The binder covers a mostly helical face of bacterial tRNA(adenine(34)) deaminase, where alanines and leucines lie among charged side chains, along with a neighbouring strand and loop. The binder is a helical minibinder of 80 residues. All structures and effects on binding here are computed, coming from a structure prediction model's assessment of the interface rather than from measurement.

Target sequence: MQHEDFMREAVALARANVEAGGRPFGAVLVRDGQVIARAANEIHLDQDPTGHAELLAIRRASRALGSPRLDGCVIYASGHPCPMCLAAMHLCGVSAVYFAYSNEDGEAFGLSTAPVYAQMALPPREQALPMRPLRPRGEEGLYDLWRQRRA

Starting binder: DFEELKRLLKKGDYKSYAKAYKKLIKFYKEGKISNEEFSDLKELFQEALIILYLAEEKGYMTDEEIEKLAELEKKIIKYF

Here is the predicted structure of the unmutated complex.
């Protein structure tokens, strides 16, 4: 199947999600020309703020393949991935992502994640979310322990 | 409820499947379906809705799509 065919499935899933009362986001994850996982945005189902289509598709694909690595997989997302989903793609090694609707396309509808991308472009200490180091007194050697257990 | 959802599936078009899916979600939110049951049914409905939507867009269904949709309907009905 061609890239466009997989994207049509992702968009069809997004449309079905709207019919069911959800946000207009769908994702299809493919490897070797075969769909490994499908998902739609599920925030409305469980009030899970991480219930984005791409992230759910990644979770399902990892379980189906028995691996936290998704090298060779391609994601087709109906909307531009948010920073959370894009970071997940980097972490798990997804090889490429296609999107149909941009953040600009979604802006008038309240669907753009461009403000979050703007925050992610700042150094972490300059972001609006306060982030502070806080190591417990006397805490030492956690990563040495982990390295030792791996040997 | 169960019989209404089952009747909607028998109509076999996108609109009816979408209504059935919305009923399924309502049952889930009301606690009438377990998380495991809902997870399975959700995937079956999503696949069926993709097939039906794209078939309406192109104006036909292939023999393979017809067979797949029948398989999906059978699996969904098994839960009720």
């Amino acid at each position: 199947m061609q890239h466009e065919d997989f994207m049509r499935e992702a968009v069809a899933l997004a449309r079905a999600n709207v019919e069911a009362g959800g946000r207009p986001f769908g994702a299809v994850l493919v490897r070797d020309g075969q769909v490994i996982a499908r998902a739609a945005n599920e925030i409305h189902l469980d009030q899970d703020p991480t219930g984005h289509a791409e992230l759910l598709a990644i979770r399902r694909a990892s379980r189906a393949l028995g691996s936290p690595r998704l090298d060779g997989c391609v994601i087709y997302a109906s909307g531009h991935p948010c920073p959370m989903c894009l970071a997940a793609m980097h972490l798990c090694g997804v090889s490429a992502v296609y999107f149909a609707y941009s953040n600009e396309d979604g802006e008038a509808f309240g669907l753009s994640t461009a403000p979050v991308y703007a925050q992610m472009a700042l150094p972490p200490r300059e972001q609006a979310l306060p982030m502070r180091p806080l190591r417990p007194r006397g805490e030492e050697g956690l990563y040495d322990l982990w390295r030792q257990r791996r040997a | 409820d169960f019989e209404e959802l089952k009747r909607l599936l028998k109509k076999g078009d996108y609109k009816s499947y979408a209504k059935a899916y919305k009923k399924l979600i309502k049952f889930y939110k009301e606690g009438k379906i377990s998380n495991e049951e809902f997870s399975d049914l959700k995937e079956l409905f999503q696949e069926a809705l993709i097939i039906l939507y794209l078939a309406e867009e192109k104006g036909y269904m292939t023999d393979e799509e017809i067979e797949k949709l029948a398989e999906l309907e059978k699996k969904i009905i098994k839960y009720f």

Each candidate is compared with the parent sequence, the best design up to that point. Mutations are always in the binder, and target residues are identified as such.

## Candidate 1

Binder Tyr21, in helix 2, rests on target Ala20. What does Tyr21Arg do?

Prediction: The modelled interface deteriorates sharply, and no reliable pose emerges. A flexible, charged chain probably covers the alanine's methyl group less well than a ring.

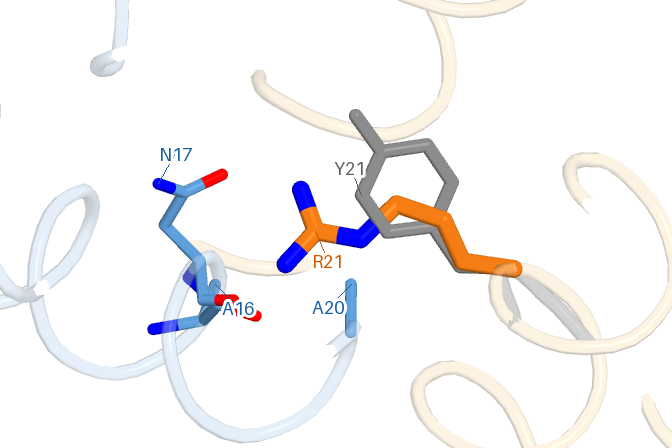
Tyr21Arg, laid onto the parent's pose, near target Ala16, Asn17 and Ala20, with the old side chain gray, the new one orange and target residues blue. Here and below, any dashes link polar atoms that lie close in one sampled model; only those that persist from model to model count as bonds in the text.

## Candidate 2

How does Tyr21Asp fare in place of that same ring on target Ala20?

Prediction: It comes out far behind, with its placement uncertain. Both charges do poorly, suggesting that this spot favors an uncharged surface.

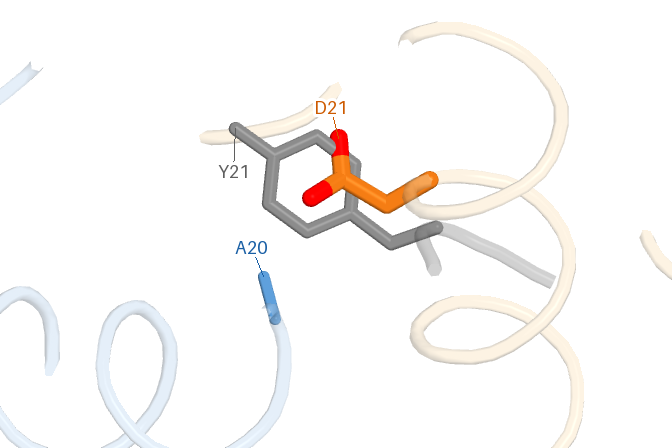
Tyr21Asp beside target Ala20.

## Candidate 3

Binder Glu57, in helix 3, only grazes target Arg8. What follows from Glu57Gln?

Prediction: The score is essentially unchanged. Glutamine makes no lasting contact, and the marginal one it gives up seems dispensable.

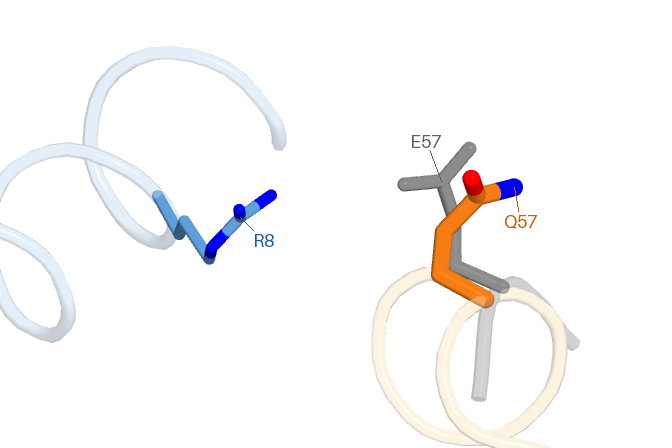
Glu57Gln beside target Arg8.

## Candidate 4

Binder Tyr14, in helix 2, lies against target Glu19. What is the effect of Tyr14Phe?

Prediction: It outperforms the parent in silico and is carried forward. Phenylalanine touches target Ala16 as well as Glu19. Losing the hydroxyl may let the ring settle onto the nonpolar alanine.

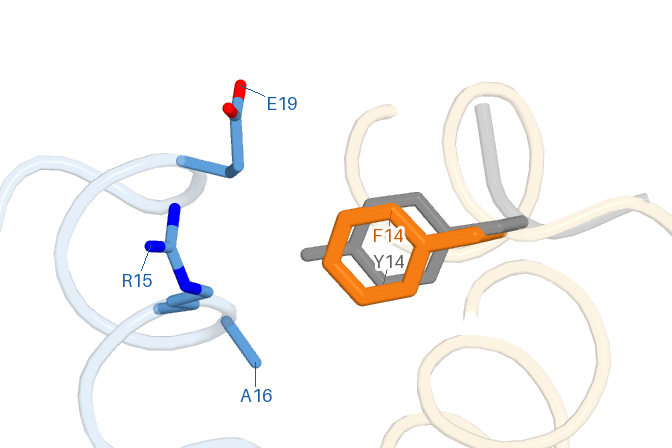
Tyr14Phe with target Arg15, Ala16 and Glu19.

## Candidate 5

Binder Tyr53, in helix 3, covers target Ala12 and Arg15 and hydrogen-bonds to the latter, while Glu57 now forms a salt bridge with target Arg8. What about Tyr53Asn with Glu57Asp?

Prediction: The pair is far inferior by the score. Asparagine keeps the Ala12 contact and the hydrogen bond but no longer lies along Arg15, and aspartate loses the salt bridge. Either shortened side chain could be responsible.

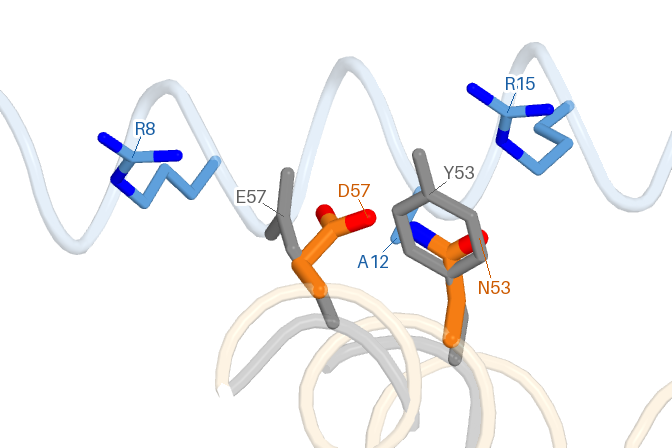
Tyr53Asn and Glu57Asp with target Arg8, Ala12 and Arg15.

## Candidate 6

Binder Ala18, in helix 2, sits against target Glu19. How does Ala18His compare?

Prediction: It is predicted to impair binding severely, and the model cannot place the binder with confidence. The helices may approach too closely here to admit a ring.

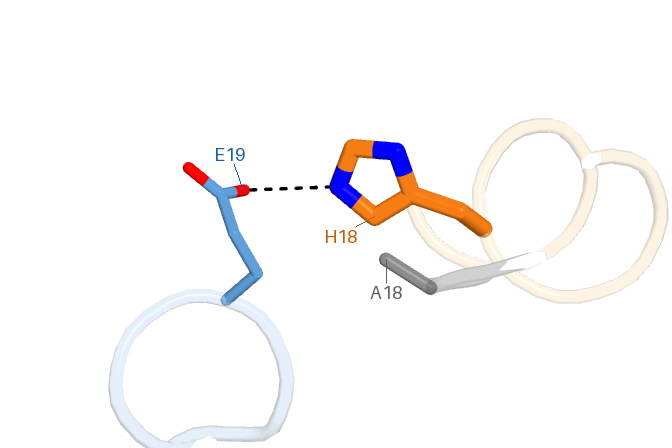
Ala18His beside target Glu19.

## Candidate 7

Binder Gln46, in helix 3, touches target Leu13. What happens with Gln46Phe?

Prediction: The modelled interface improves, making this the new parent. The ring keeps Leu13 and reaches Arg38 and Ala39 on the target's strand, plausibly burying more nonpolar surface. Binder Phe14 meanwhile shifts from target Glu19 to Arg15.

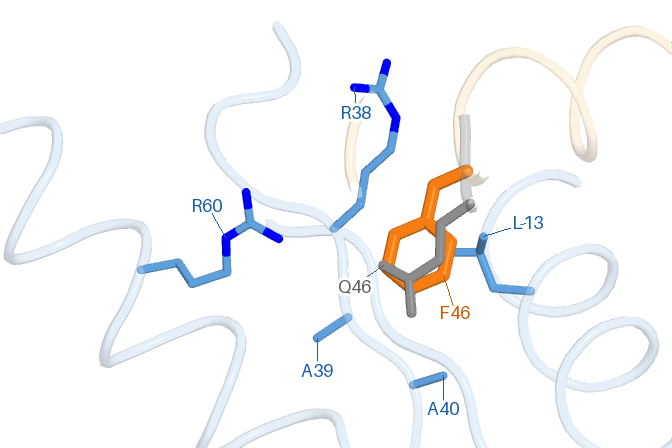
Gln46Phe with target Leu13, Arg38, Ala39, Ala40 and Arg60.

## Candidate 8

Binder Phe46 spans target Leu13, Arg38 and Ala39, and Ile50, a turn along, meets target Glu9 and Leu13. What do Phe46Leu and Ile50Asn do together?

Prediction: They underperform badly in silico, leaving no dependable pose. A smaller side chain beside a polar one probably leaves Leu13 poorly covered, though their effects cannot be separated.

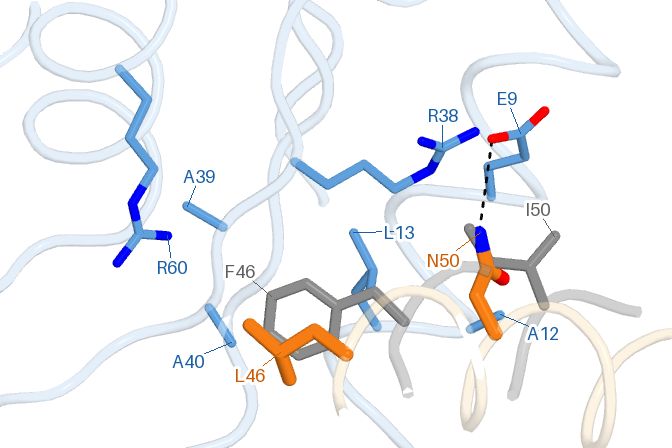
Phe46Leu and Ile50Asn near target Glu9, Leu13, Arg38 and Ala39.

## Candidate 9

In helix 3, binder Leu49 contacts target Ala16, while Leu52 has no stable target contact. How do Leu49Ile and Leu52Val fare?

Prediction: They come out ahead, and both are kept. Ile49 still meets Ala16, Val52 stays clear of the target, and binder Ala18 gains contact with Ala16. The helices may seat more snugly, but neither mutation alone can be credited.

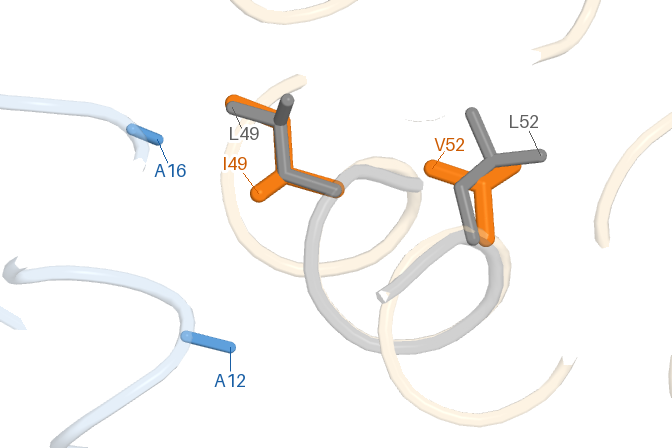
Leu49Ile and Leu52Val with target Ala12 and Ala16.

## Candidate 10

Binder Ile50 lies against target Glu9 and Leu13. What does Ile50Arg bring?

Prediction: The modelled interface deteriorates greatly. Arginine keeps Glu9 but leaves Leu13 and comes near the positive target Arg38. Lost packing and repulsion likely outweigh a new salt bridge between binder Lys15 and target Glu19.

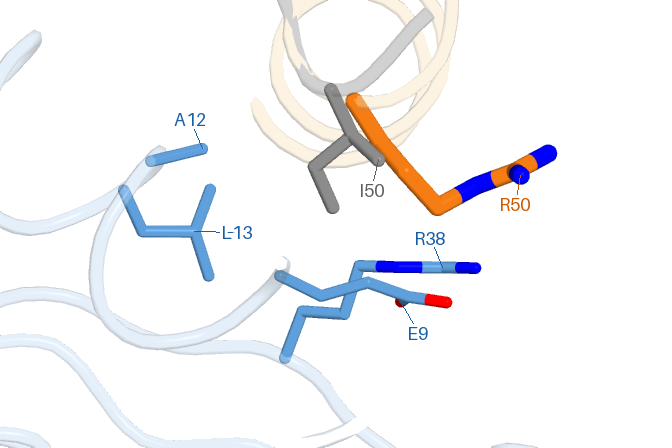
Ile50Arg with target Glu9, Ala12, Leu13 and Arg38.

## Candidate 11

Binder Phe14 covers target Arg15 and Ala16, while Lys29, further along helix 2, brushes target His44 and Leu45. What results from Phe14Met with Lys29Phe?

Prediction: This candidate falls far behind. Met14 touches only Ala16, Phe29 rests on Leu45, and binder Ala18 loses target Ala16. Removing the ring from Arg15 may be costly, though Phe29 could also contribute.

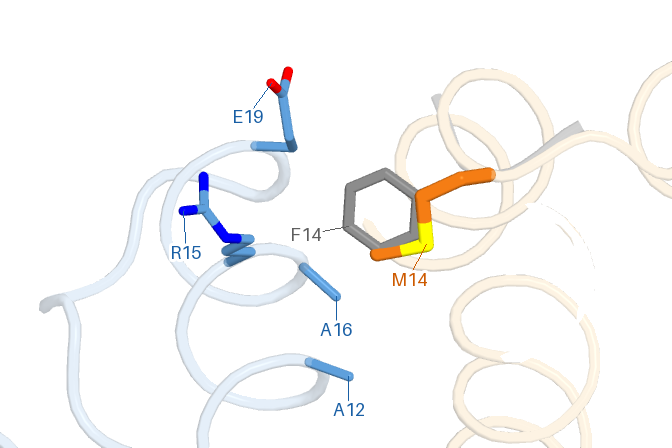
Phe14Met with target Ala12, Arg15, Ala16 and Glu19.

## Candidate 12

Binder Ile49 meets target Ala16, and Tyr53 lies over target Ala12 and Arg15, hydrogen-bonding to the arginine. How does Ile49Arg with Tyr53Phe compare?

Prediction: It is much inferior by the score and yields no trustworthy pose. A bulky charge against Ala16 is a plausible cause, but this pair cannot establish that.

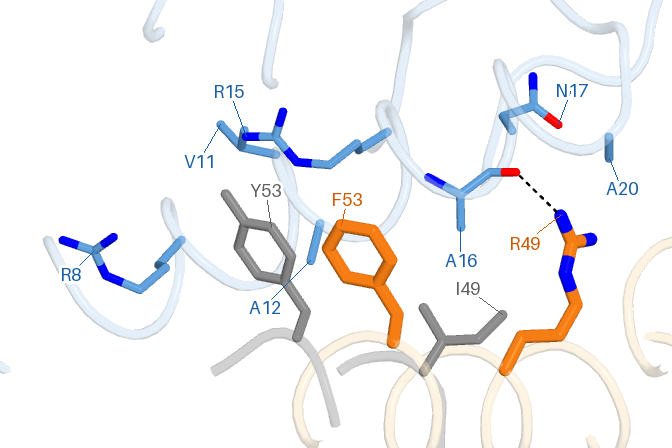
Ile49Arg and Tyr53Phe near target Ala12, Arg15 and Ala16.

## Candidate 13

With binder Phe14 on target Arg15 and Ala16, and Lys29 skimming target His44 and Leu45, what do Phe14Val and Lys29Pro do?

Prediction: They are predicted to impair binding greatly. Neither new residue holds a contact. Binder Ala18, Tyr21 and Phe38 also lose target Ala16, Ala20 and Leu45 respectively, although binder Glu43 gains a salt bridge with target Arg38. Valine may be too short, and proline may distort helix 2.

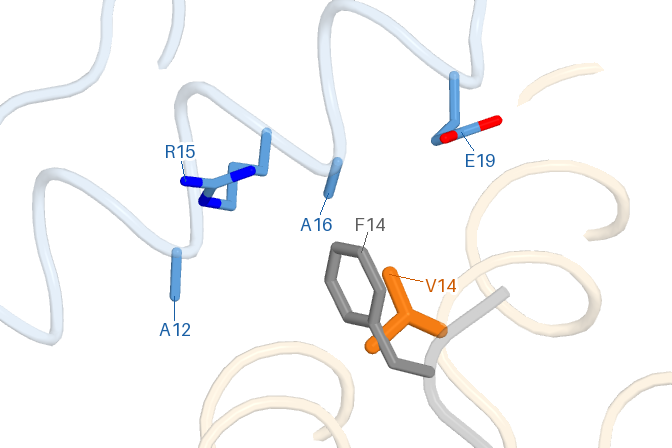
Phe14Val with target Ala12, Arg15, Ala16 and Glu19.

## Candidate 14

Binder Lys42, in helix 3, forms a salt bridge with Glu42 in the target's loop. What is the effect of Lys42Arg?

Prediction: It is superior by the score and becomes the parent. Arginine keeps the bridge and lies against target Glu42 and Arg60. Its broad, flat tip may add enough packing to offset the like charge of Arg60.

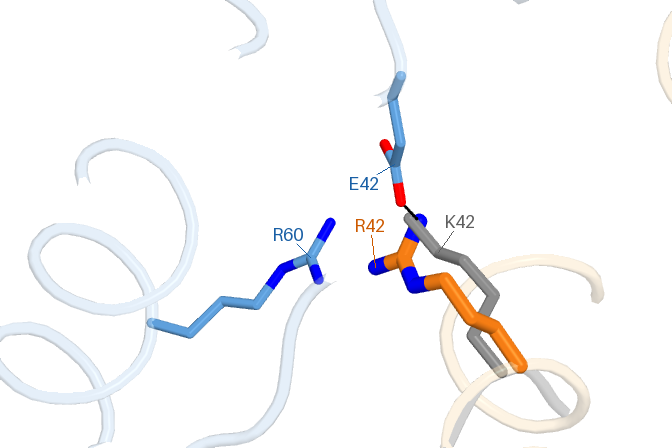
Lys42Arg with target Glu42 and Arg60.

## Candidate 15

Binder Phe46 touches target Leu13, Arg38 and Ala39. What happens when Phe46Gln restores the starting residue?

Prediction: It underperforms the parent in silico. Glutamine retains only Leu13, and binder Ala18 loses target Ala16. This supports the idea that the ring helps by reaching the strand.

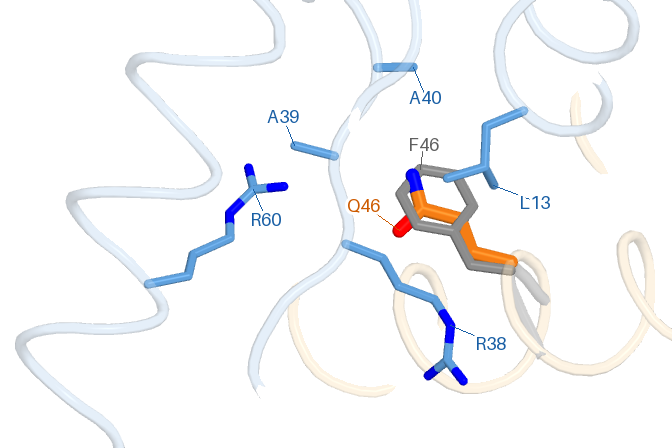
Phe46Gln with target Leu13, Arg38, Ala39, Ala40 and Arg60.

## Candidate 16

Binder Ile66, in helix 4, makes no persistent target contact. How does Ile66Ala fare?

Prediction: It finishes about level, and the parent stays. Alanine is also away from the interface. A hydrogen bond from binder Tyr28 to target Asp46 disappears, apparently at little cost.

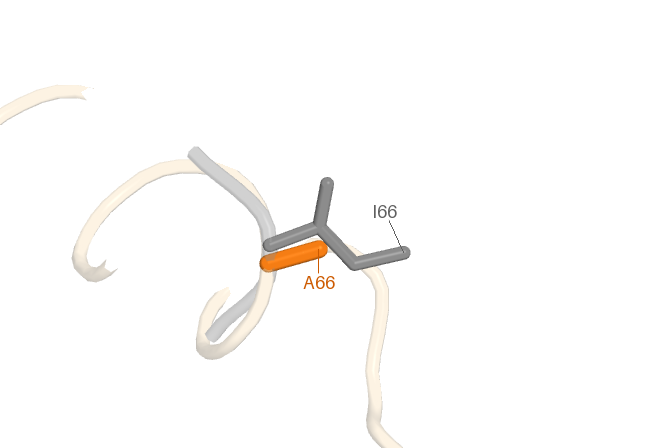
Ile66Ala, with no target residue close enough to draw.

## Candidate 17

Binder Tyr53 covers target Ala12 and Arg15 and hydrogen-bonds to Arg15. What does Tyr53Phe do alone?

Prediction: Modelled binding hardly changes, and tyrosine is retained. Phenylalanine keeps the packing without the hydrogen bond, so the ring seems to matter more than the hydroxyl. This points to Ile49Arg as the likely problem in candidate 12.

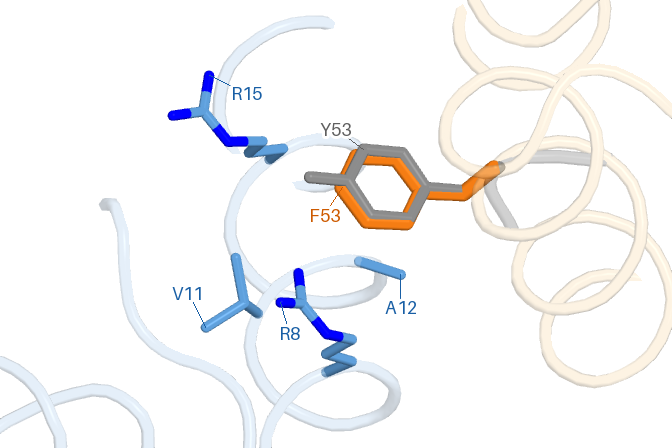
Tyr53Phe with target Arg8, Val11, Ala12 and Arg15.

## Candidate 18

In helix 3, binder Asn35 has no regular target contact, while Ile50 meets target Glu9 and Leu13. What follows from Asn35Lys with Ile50Val?

Prediction: The pair roughly ties with the parent and is not adopted. Lys35 just reaches target Asp46, and Val50 preserves isoleucine's contacts, suggesting that a smaller nonpolar side chain suffices.

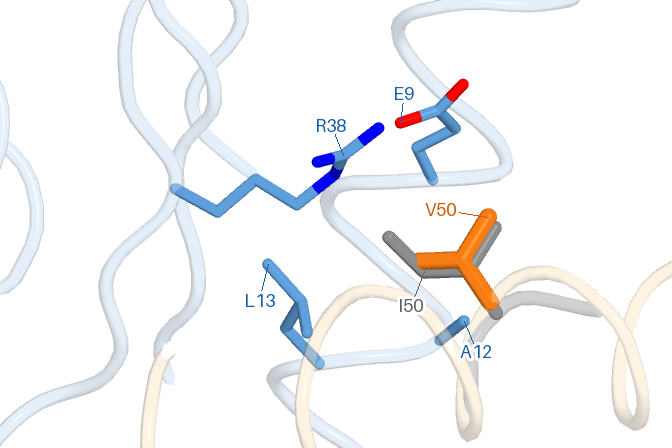
Ile50Val with target Glu9, Ala12, Leu13 and Arg38.

## What the target asks of a binder

The best design overall is candidate 14, carrying Tyr14Phe, Lys42Arg, Gln46Phe, Leu49Ile and Leu52Val. It comes out far ahead of the start in the prediction, with a confidently modelled interface.

Final binder: DFEELKRLLKKGDFKSYAKAYKKLIKFYKEGKISNEEFSDLRELFFEAIIIVYLAEEKGYMTDEEIEKLAELEKKIIKYF

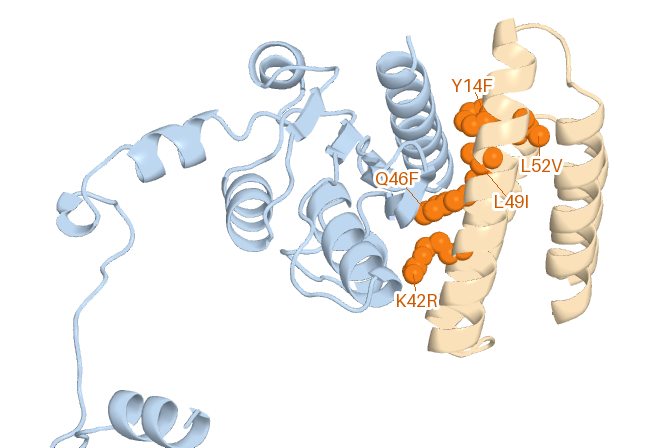
The final complex, with the target pale blue, the binder pale orange and side chains that differ from the start as orange spheres.

The predictions favor nonpolar cover for the target helix bearing Ala12, Leu13, Ala16 and Ala20. That means aromatic rings at binder positions 14, 21 and 53, and phenylalanine at 46 to bridge target Leu13 and the strand. Between the rings, they favor small alanine at 18 and branched hydrophobic residues at 49 and 50.

Toward the other end of the site, arginine at binder position 42 suits target Glu42. Binder Ile25 and Phe38 cover target Leu45, although neither is varied. The hydrogen bonds from binder Tyr28 and Tyr53 appear dispensable.

The predictions disfavor charge at binder positions 21 and 50, and probably 49, as well as bulk at 18. Replacing the rings at 14 or 53 with smaller side chains also looks risky, though that evidence comes only from paired mutations.